Scientist: This site on a DUF2007 domain-containing protein from Flavobacteriaceae mixes greasy isoleucines and a phenylalanine with charged side chains, on a mostly helical surface. An antibody has to cover the hydrocarbon without stranding the charges.

The target sequence is: MTEEYTKVFTESTIIVKRLHTILKEAGVSSRLSDRVESARLGGFGVPPNSVELFVLNEDIKKAQPIIDSFKEKINS

The starting Fv is: VH: EVQLVQSGAEVKKPGASVKVSCKASGYTFTNVIIHWVRQAPGQGLEWIGGIMPSKGKPFYRRKFQGRVTMTADTSTSTVYMELSSLRSEDTAVYYCARADFIQPEEVYWGQGTLVTVSS VL: DVQVTQSPSSLSASVGDRVTITCRSSESLYYPAGIYELSWYLHKPGKAPQLLIYEASKRPSGVPDRFSGSGSGTDFTLTISSLQPEDFATYYCQQDKKHRLTFGQGTKVEIK

Here is the predicted structure of the unmutated complex.
């Protein structure tokens, strides 16, 4: 299961959700790590910018240009 | 609620400078760009430049490079645009606009500032 | 910088008419994932511009559904399906590739 996915991005919830939506519009499935939900249930604090985004290994070539363009836009 | 309030109208002579302020209320400066756009009488909208207040990094239209300076004071949630070496062609209403590049539908405009350049 | 050109520069129309305005950019506005970095604004004298369409075809909350956007690459269209009295204004397309904005020259929509 985890061997089929690669972590490609880590940021705040709103930023990761935006990239997830962009990838979905391109036909790329991605999964968010629910570290915020897990920390809430377990009573742990979660640092800001700790939401993780995973993409299927087979989709990385399609996803990477999209991710790179997004990183450039939020960091320019 | 997000509001952008700009400084009041200015009358300047050719060769002078003007500094227009844009104060944001009800909002923080994360993931946004404050753009400056002007409209001269009888003309269309013209982009001057923008700044990312969180990074203090301005972007200028090439036409204005060398005579425009944009700065941000995040402690007062205020951005400034200073235009130097004024000419009569710089007479316009100057707007600041807040664009959110994570939520692109979230766009807010100031009320505009009339700058008049006359001899 | 990327240039955008609108057509027509002005038009006369009656309430209820279908109005179409075109915008052409000097280079592709494609942002990966099928997103196009083009917006449409409505502007009336004495008021701030109002966003009508973003990302070529998306309509913000509160904008009437008679406004629609379409197009891709370099060619974009704003359509008003049934013109209302409040729609007599000047319309601008605007690109924001790499956070740098360019506005079209504007299209003035006047009452016939």

Colleague: The structures and binding outcomes here are all computed, and none is measured. Numbering runs sequentially along each chain, without an antibody scheme. Each candidate is made from, and compared with, the best design so far, which I call the template.

Scientist: What does heavy-chain Q103->Y do in CDR-H3?

Colleague: It is predicted to bind more weakly. The glutamine rests against target I14, whereas the tyrosine candidate cannot be placed reliably. The ring may be too bulky, but no contacts confirm that.

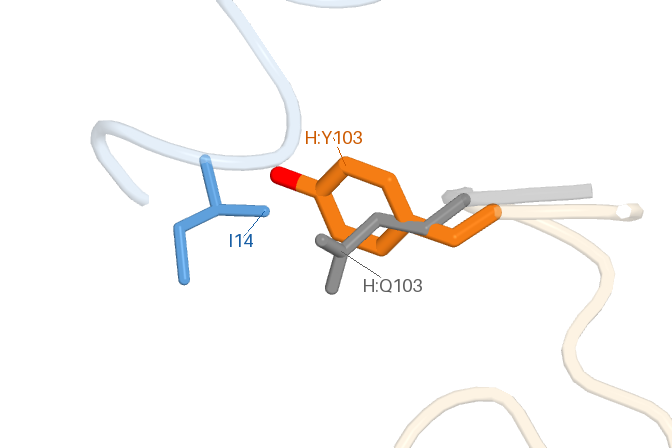
Heavy-chain Q103->Y beside target I14, with the old side chain gray, the new one orange and the target blue. Only one of the repeated predictions is pictured each time, with dashes for its possible hydrogen bonds; a bond that most other predictions lack is treated as absent in the text.

Scientist: And light-chain Y31->F, in CDR-L1?

Colleague: Predicted binding is about the same, so tyrosine stays. Both rings lie against target S69 and K73, but phenylalanine lacks the hydroxyl and gives up hydrogen bonds to the backbone of S69 and F70. That suggests the ring matters more than those bonds.

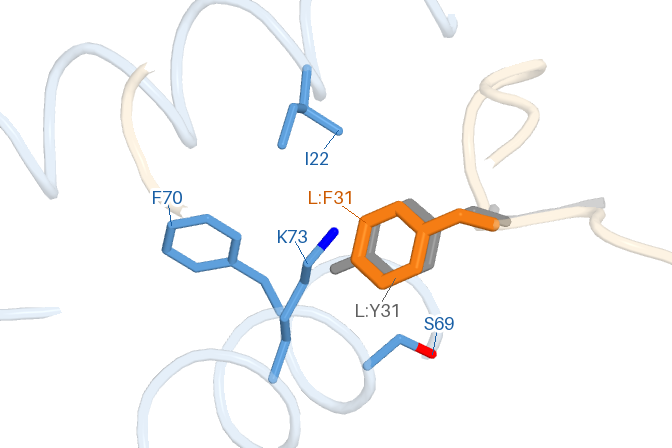
Light-chain Y31->F with target I22, S69, F70 and K73.

Scientist: How does light-chain H99->D fare in CDR-L3?

Colleague: It comes out behind in the prediction. Histidine leans on target K73 and hydrogen-bonds to its backbone and to S76. The aspartate's placement is uncertain, so I can only infer that a short carboxylate replaces that ring poorly.

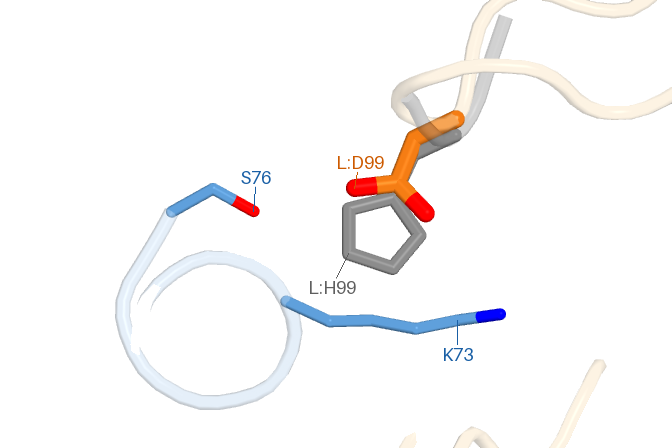
Light-chain H99->D, laid onto the earlier design's pose, with target K73 and S76.

Scientist: What about light-chain Y31->W?

Colleague: It is predicted to bind more tightly and becomes the template. Tryptophan drops the tyrosine's backbone hydrogen bonds, keeps its packing against target S69 and K73, and extends it to I22 and F70. The larger ring probably helps by covering hydrophobic surface that the smaller rings miss.

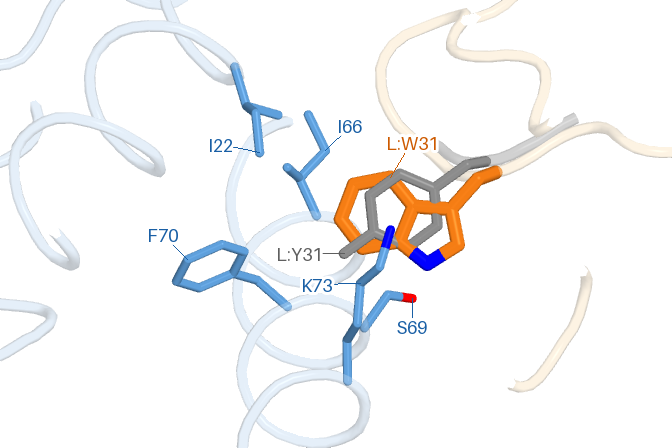
Light-chain Y31->W with target I22, I66, S69, F70 and K73.

Scientist: And heavy-chain F101->I, in CDR-H3?

Colleague: That is a predicted gain, and it is carried forward. Phenylalanine contacts target I74, while isoleucine meets both I74 and K73. A branched aliphatic group may fit this end of the helix better than a flat ring.

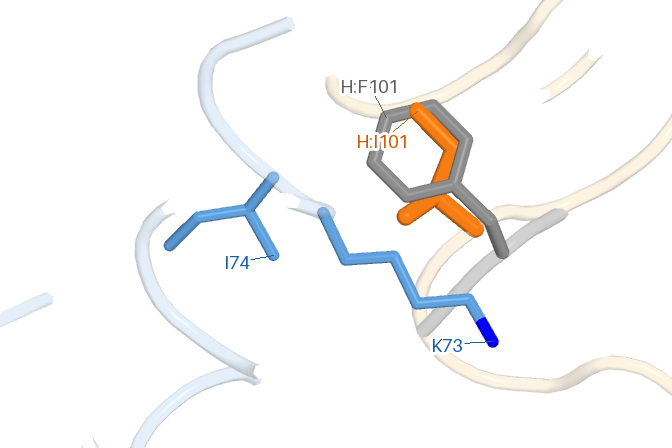
Heavy-chain F101->I with target K73 and I74.

Scientist: What does light-chain H99->D do on this template?

Colleague: It is predicted to impair binding greatly. Histidine still lies against target K73 and bonds to its backbone, and aspartate again yields no dependable structure. A nearby lysine apparently isn't enough to make an acid suitable.

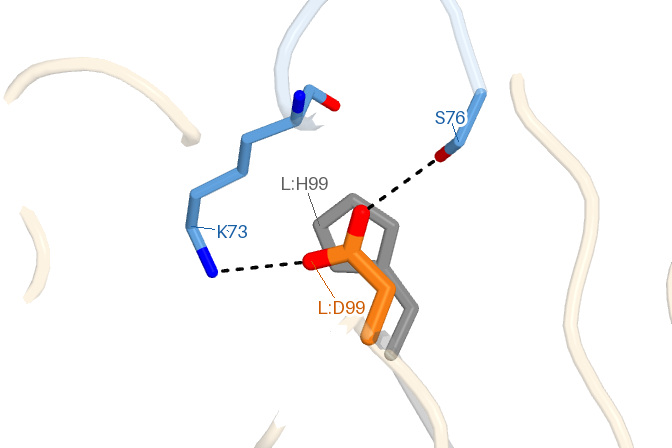
Light-chain H99->D with target K73 and S76.

Scientist: How about light-chain A33->P, in CDR-L1?

Colleague: The candidate is far less likely to bind, by the model. Proline keeps alanine's contact with target I66, but neighbouring light-chain P32 loses target S69. Consecutive prolines may restrict the loop unfavorably, though the contact change is small for such a loss.

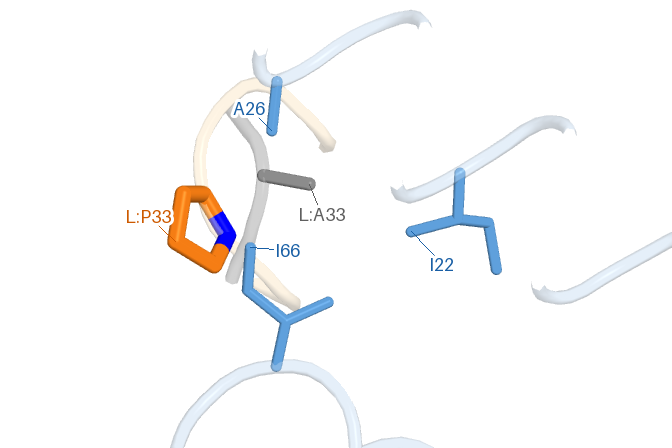
Light-chain A33->P with target I22, A26 and I66.

Scientist: What comes of heavy-chain I102->L, in CDR-H3?

Colleague: It is roughly level in the prediction, so the template stands. Both isomers contact target I14, I15 and R18, and hydrogen-bond to R18 through their own backbone. Leucine adds target F70, and light-chain K58 no longer sits near the like charge of R18. However, heavy-chain K55 loses its bond to the target N75 backbone, and light-chain I35 loses target I22. These changes may cancel.

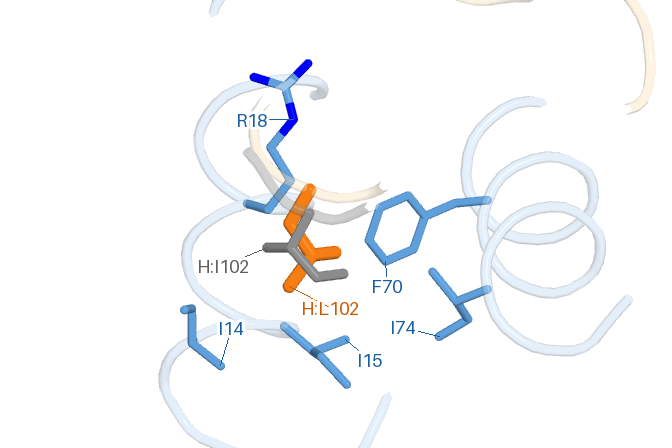
Heavy-chain I102->L with target I14, I15, R18, F70 and I74.

Scientist: And heavy-chain I102->V?

Colleague: Predicted binding hardly changes, and isoleucine stays. The shorter valine misses target I14 but retains I15, R18 and the backbone hydrogen bond. This position seems to accept various branched hydrophobic side chains.

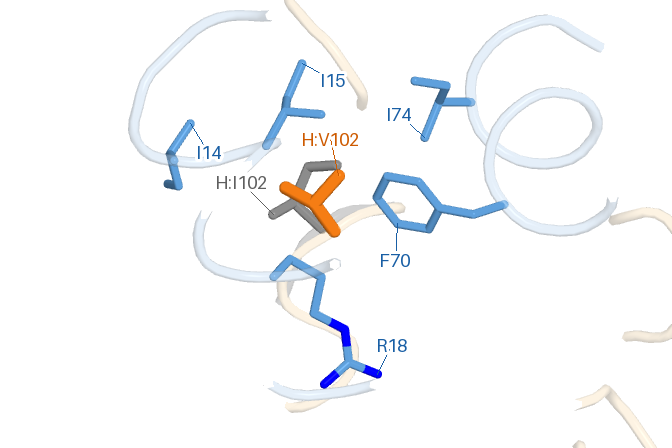
Heavy-chain I102->V with target I14, I15, R18, F70 and I74.

Scientist: What happens with light-chain W31->P?

Colleague: It gives a large predicted loss. Tryptophan spans target I22, S69, F70 and K73, while proline only grazes S69. Heavy-chain M52 also loses target S76. Together with the other substitutions at light-chain 31, this points to a need for broad aromatic surface.

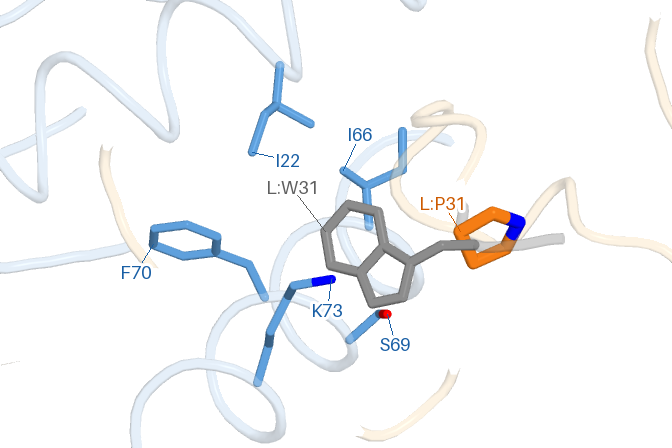
Light-chain W31->P with target I22, I66, S69, F70 and K73.

Scientist: And light-chain H99->W?

Colleague: It is predicted to bind much more weakly. Tryptophan still touches target K73, but histidine's hydrogen bond to that backbone is gone. Since aspartate also fares badly, the position probably depends on both histidine's size and the placement of its donor.

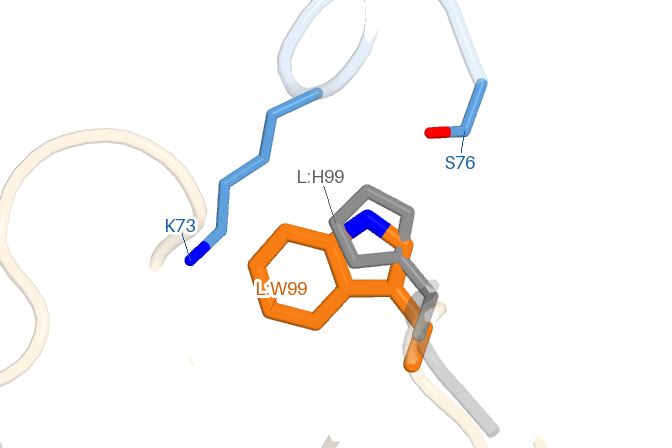
Light-chain H99->W with target K73 and S76.

Scientist: How does heavy-chain P104->G do in CDR-H3?

Colleague: It falls far behind in the prediction. Proline sits against target R18, and the glycine candidate has no trustworthy placement. Glycine removes the ring and frees the backbone, so lost packing and a looser loop are both plausible causes.

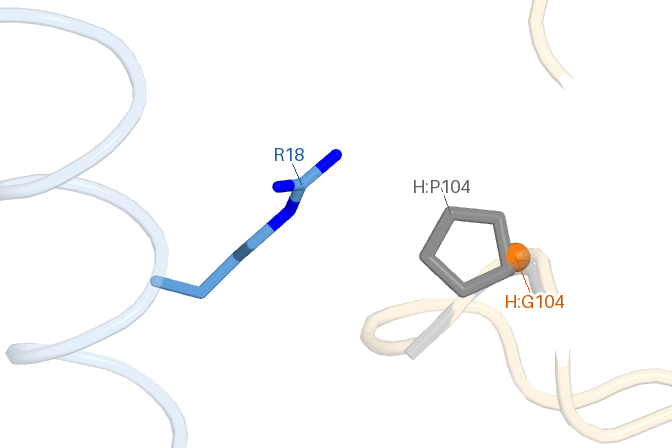
Heavy-chain P104->G with target R18.

Scientist: What about heavy-chain N31->L, in CDR-H1?

Colleague: The prediction is essentially a tie, so asparagine remains. It only brushes target I15, whereas leucine settles against I15 and I74. The contacts don't explain why that added packing brings no benefit.

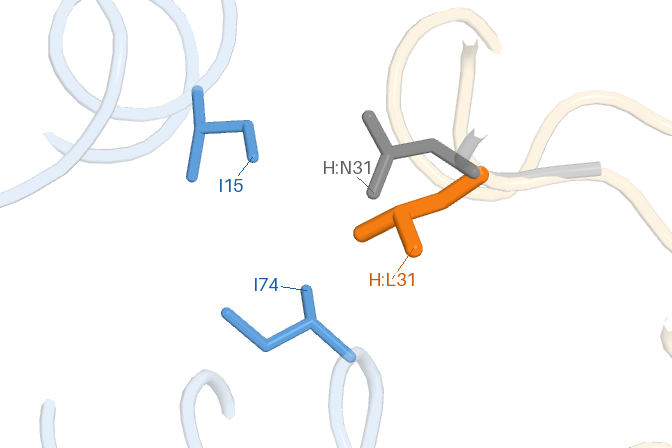
Heavy-chain N31->L with target I15 and I74.

Scientist: And light-chain A33->V?

Colleague: It is predicted to impair binding severely. Valine keeps target I66 and adds I22 and A26, but light-chain P32 loses its own contact with I66. Both proline and valine disturb that neighbour, so the loop may need a small residue here to seat properly.

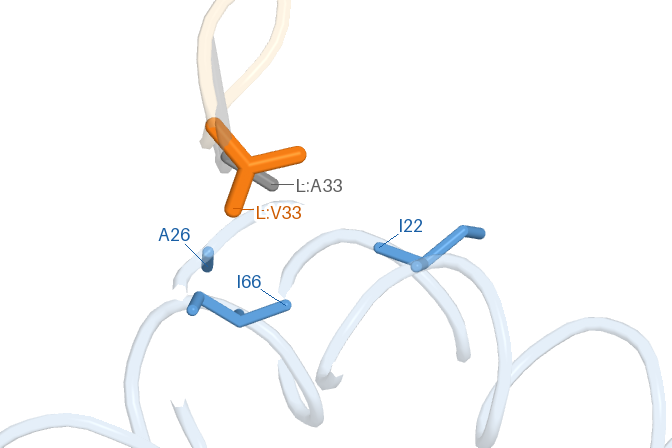
Light-chain A33->V with target I22, A26 and I66.

Scientist: What does heavy-chain M52->R do in CDR-H2?

Colleague: It is predicted to improve binding and joins the template. Methionine simply rests on target S76, while arginine hydrogen-bonds to the backbone of I74 and S76. Heavy-chain I102 also gains contact with target I74. Carbonyls at the end of a helix often lack partners, which may be why a long hydrogen-bond donor suits this spot.

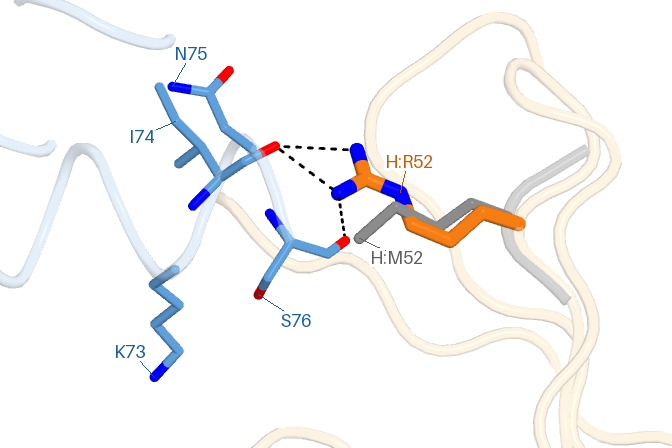
Heavy-chain M52->R with target K73, I74, N75 and S76.

Scientist: How about heavy-chain Q103->H?

Colleague: It is about as likely to bind, by the model, and glutamine is retained. Histidine makes only glancing contact with target I14, where glutamine packs. Heavy-chain I102 and P104 also lose target I74 and R18, respectively. Why these losses cost so little is unclear from the contacts.

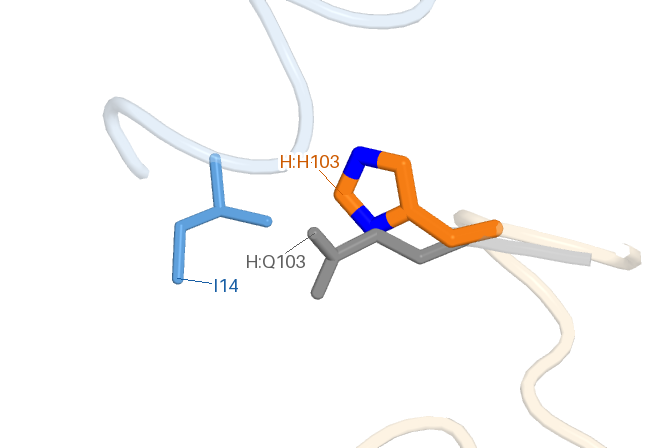
Heavy-chain Q103->H with target I14.

Scientist: And light-chain E37->L, in CDR-L1?

Colleague: That is a predicted loss. Glutamate forms a salt bridge with target K73, which the uncharged leucine scarcely reaches. Heavy-chain K55 also trades its hydrogen bond to the target N75 backbone for simple packing. Leaving the target lysine without its counter-charge is the likely cost.

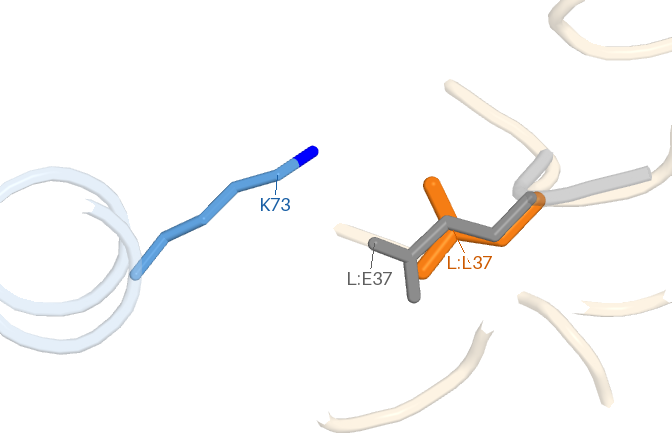
Light-chain E37->L with target K73.

Scientist: What about light-chain P32->V, in the same loop?

Colleague: It comes out ahead in the prediction and becomes the template. Valine contacts target I66 and S69 just as proline does, while light-chain W31 loses S69 and light-chain A33 loses I66. The contacts don't account for the gain, though relief from proline's backbone constraint is one possibility.

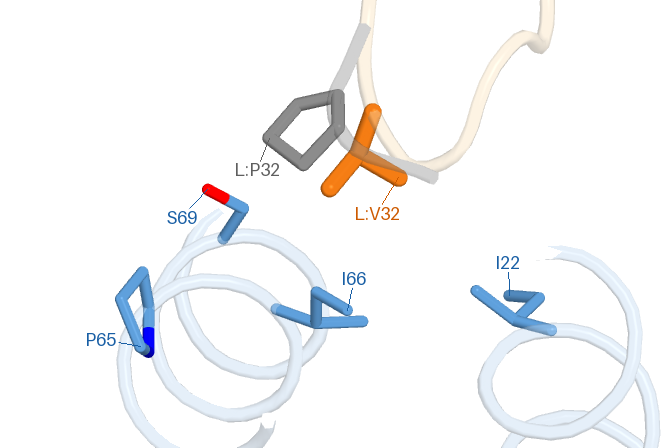
Light-chain P32->V with target I22, P65, I66 and S69.

Scientist: Which design is best overall?

Colleague: It combines heavy-chain M52->R + F101->I with light-chain Y31->W + P32->V. It is predicted to bind far more tightly than the start, and its interface is modelled with confidence.

Its sequence is: VH: EVQLVQSGAEVKKPGASVKVSCKASGYTFTNVIIHWVRQAPGQGLEWIGGIRPSKGKPFYRRKFQGRVTMTADTSTSTVYMELSSLRSEDTAVYYCARADIIQPEEVYWGQGTLVTVSS VL: DVQVTQSPSSLSASVGDRVTITCRSSESLYWVAGIYELSWYLHKPGKAPQLLIYEASKRPSGVPDRFSGSGSGTDFTLTISSLQPEDFATYYCQQDKKHRLTFGQGTKVEIK

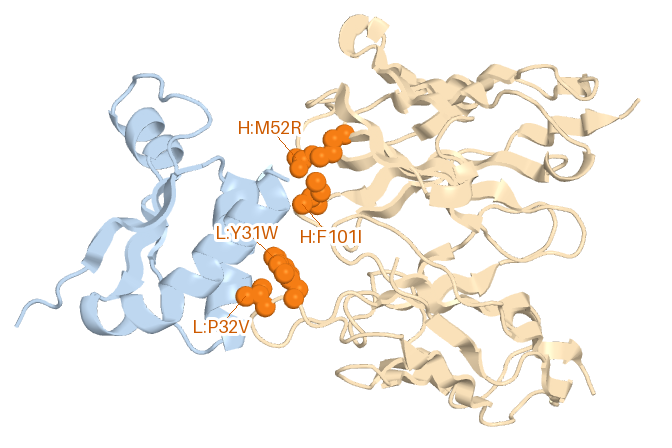
The whole final complex, with the target pale blue, the binder pale orange and the side chains that differ from the start as orange spheres.

Scientist: So what does this target want from a binder?

Colleague: The predictions favor a large aromatic at light-chain 31, covering target I22, F70 and K73, followed by valine at 32 and a small alanine at 33. On the heavy chain, they favor isoleucine at 101 against target K73 and I74, a branched hydrophobic residue at 102 against I15 and R18, and proline at 104.

Among polar contacts, they favor heavy-chain R52 and light-chain H99 bonding to the target's C-terminal backbone, and light-chain E37 pairing with target K73. Light-chain E55 and K58 also form modelled salt bridges with target R18 and E25, respectively, although no candidate tests them.

The predictions argue against tyrosine at heavy-chain 103 and glycine at 104. On the light chain, they disfavor proline at 31, proline or valine at 33, leucine in place of the acid at 37, and aspartate or tryptophan at 99.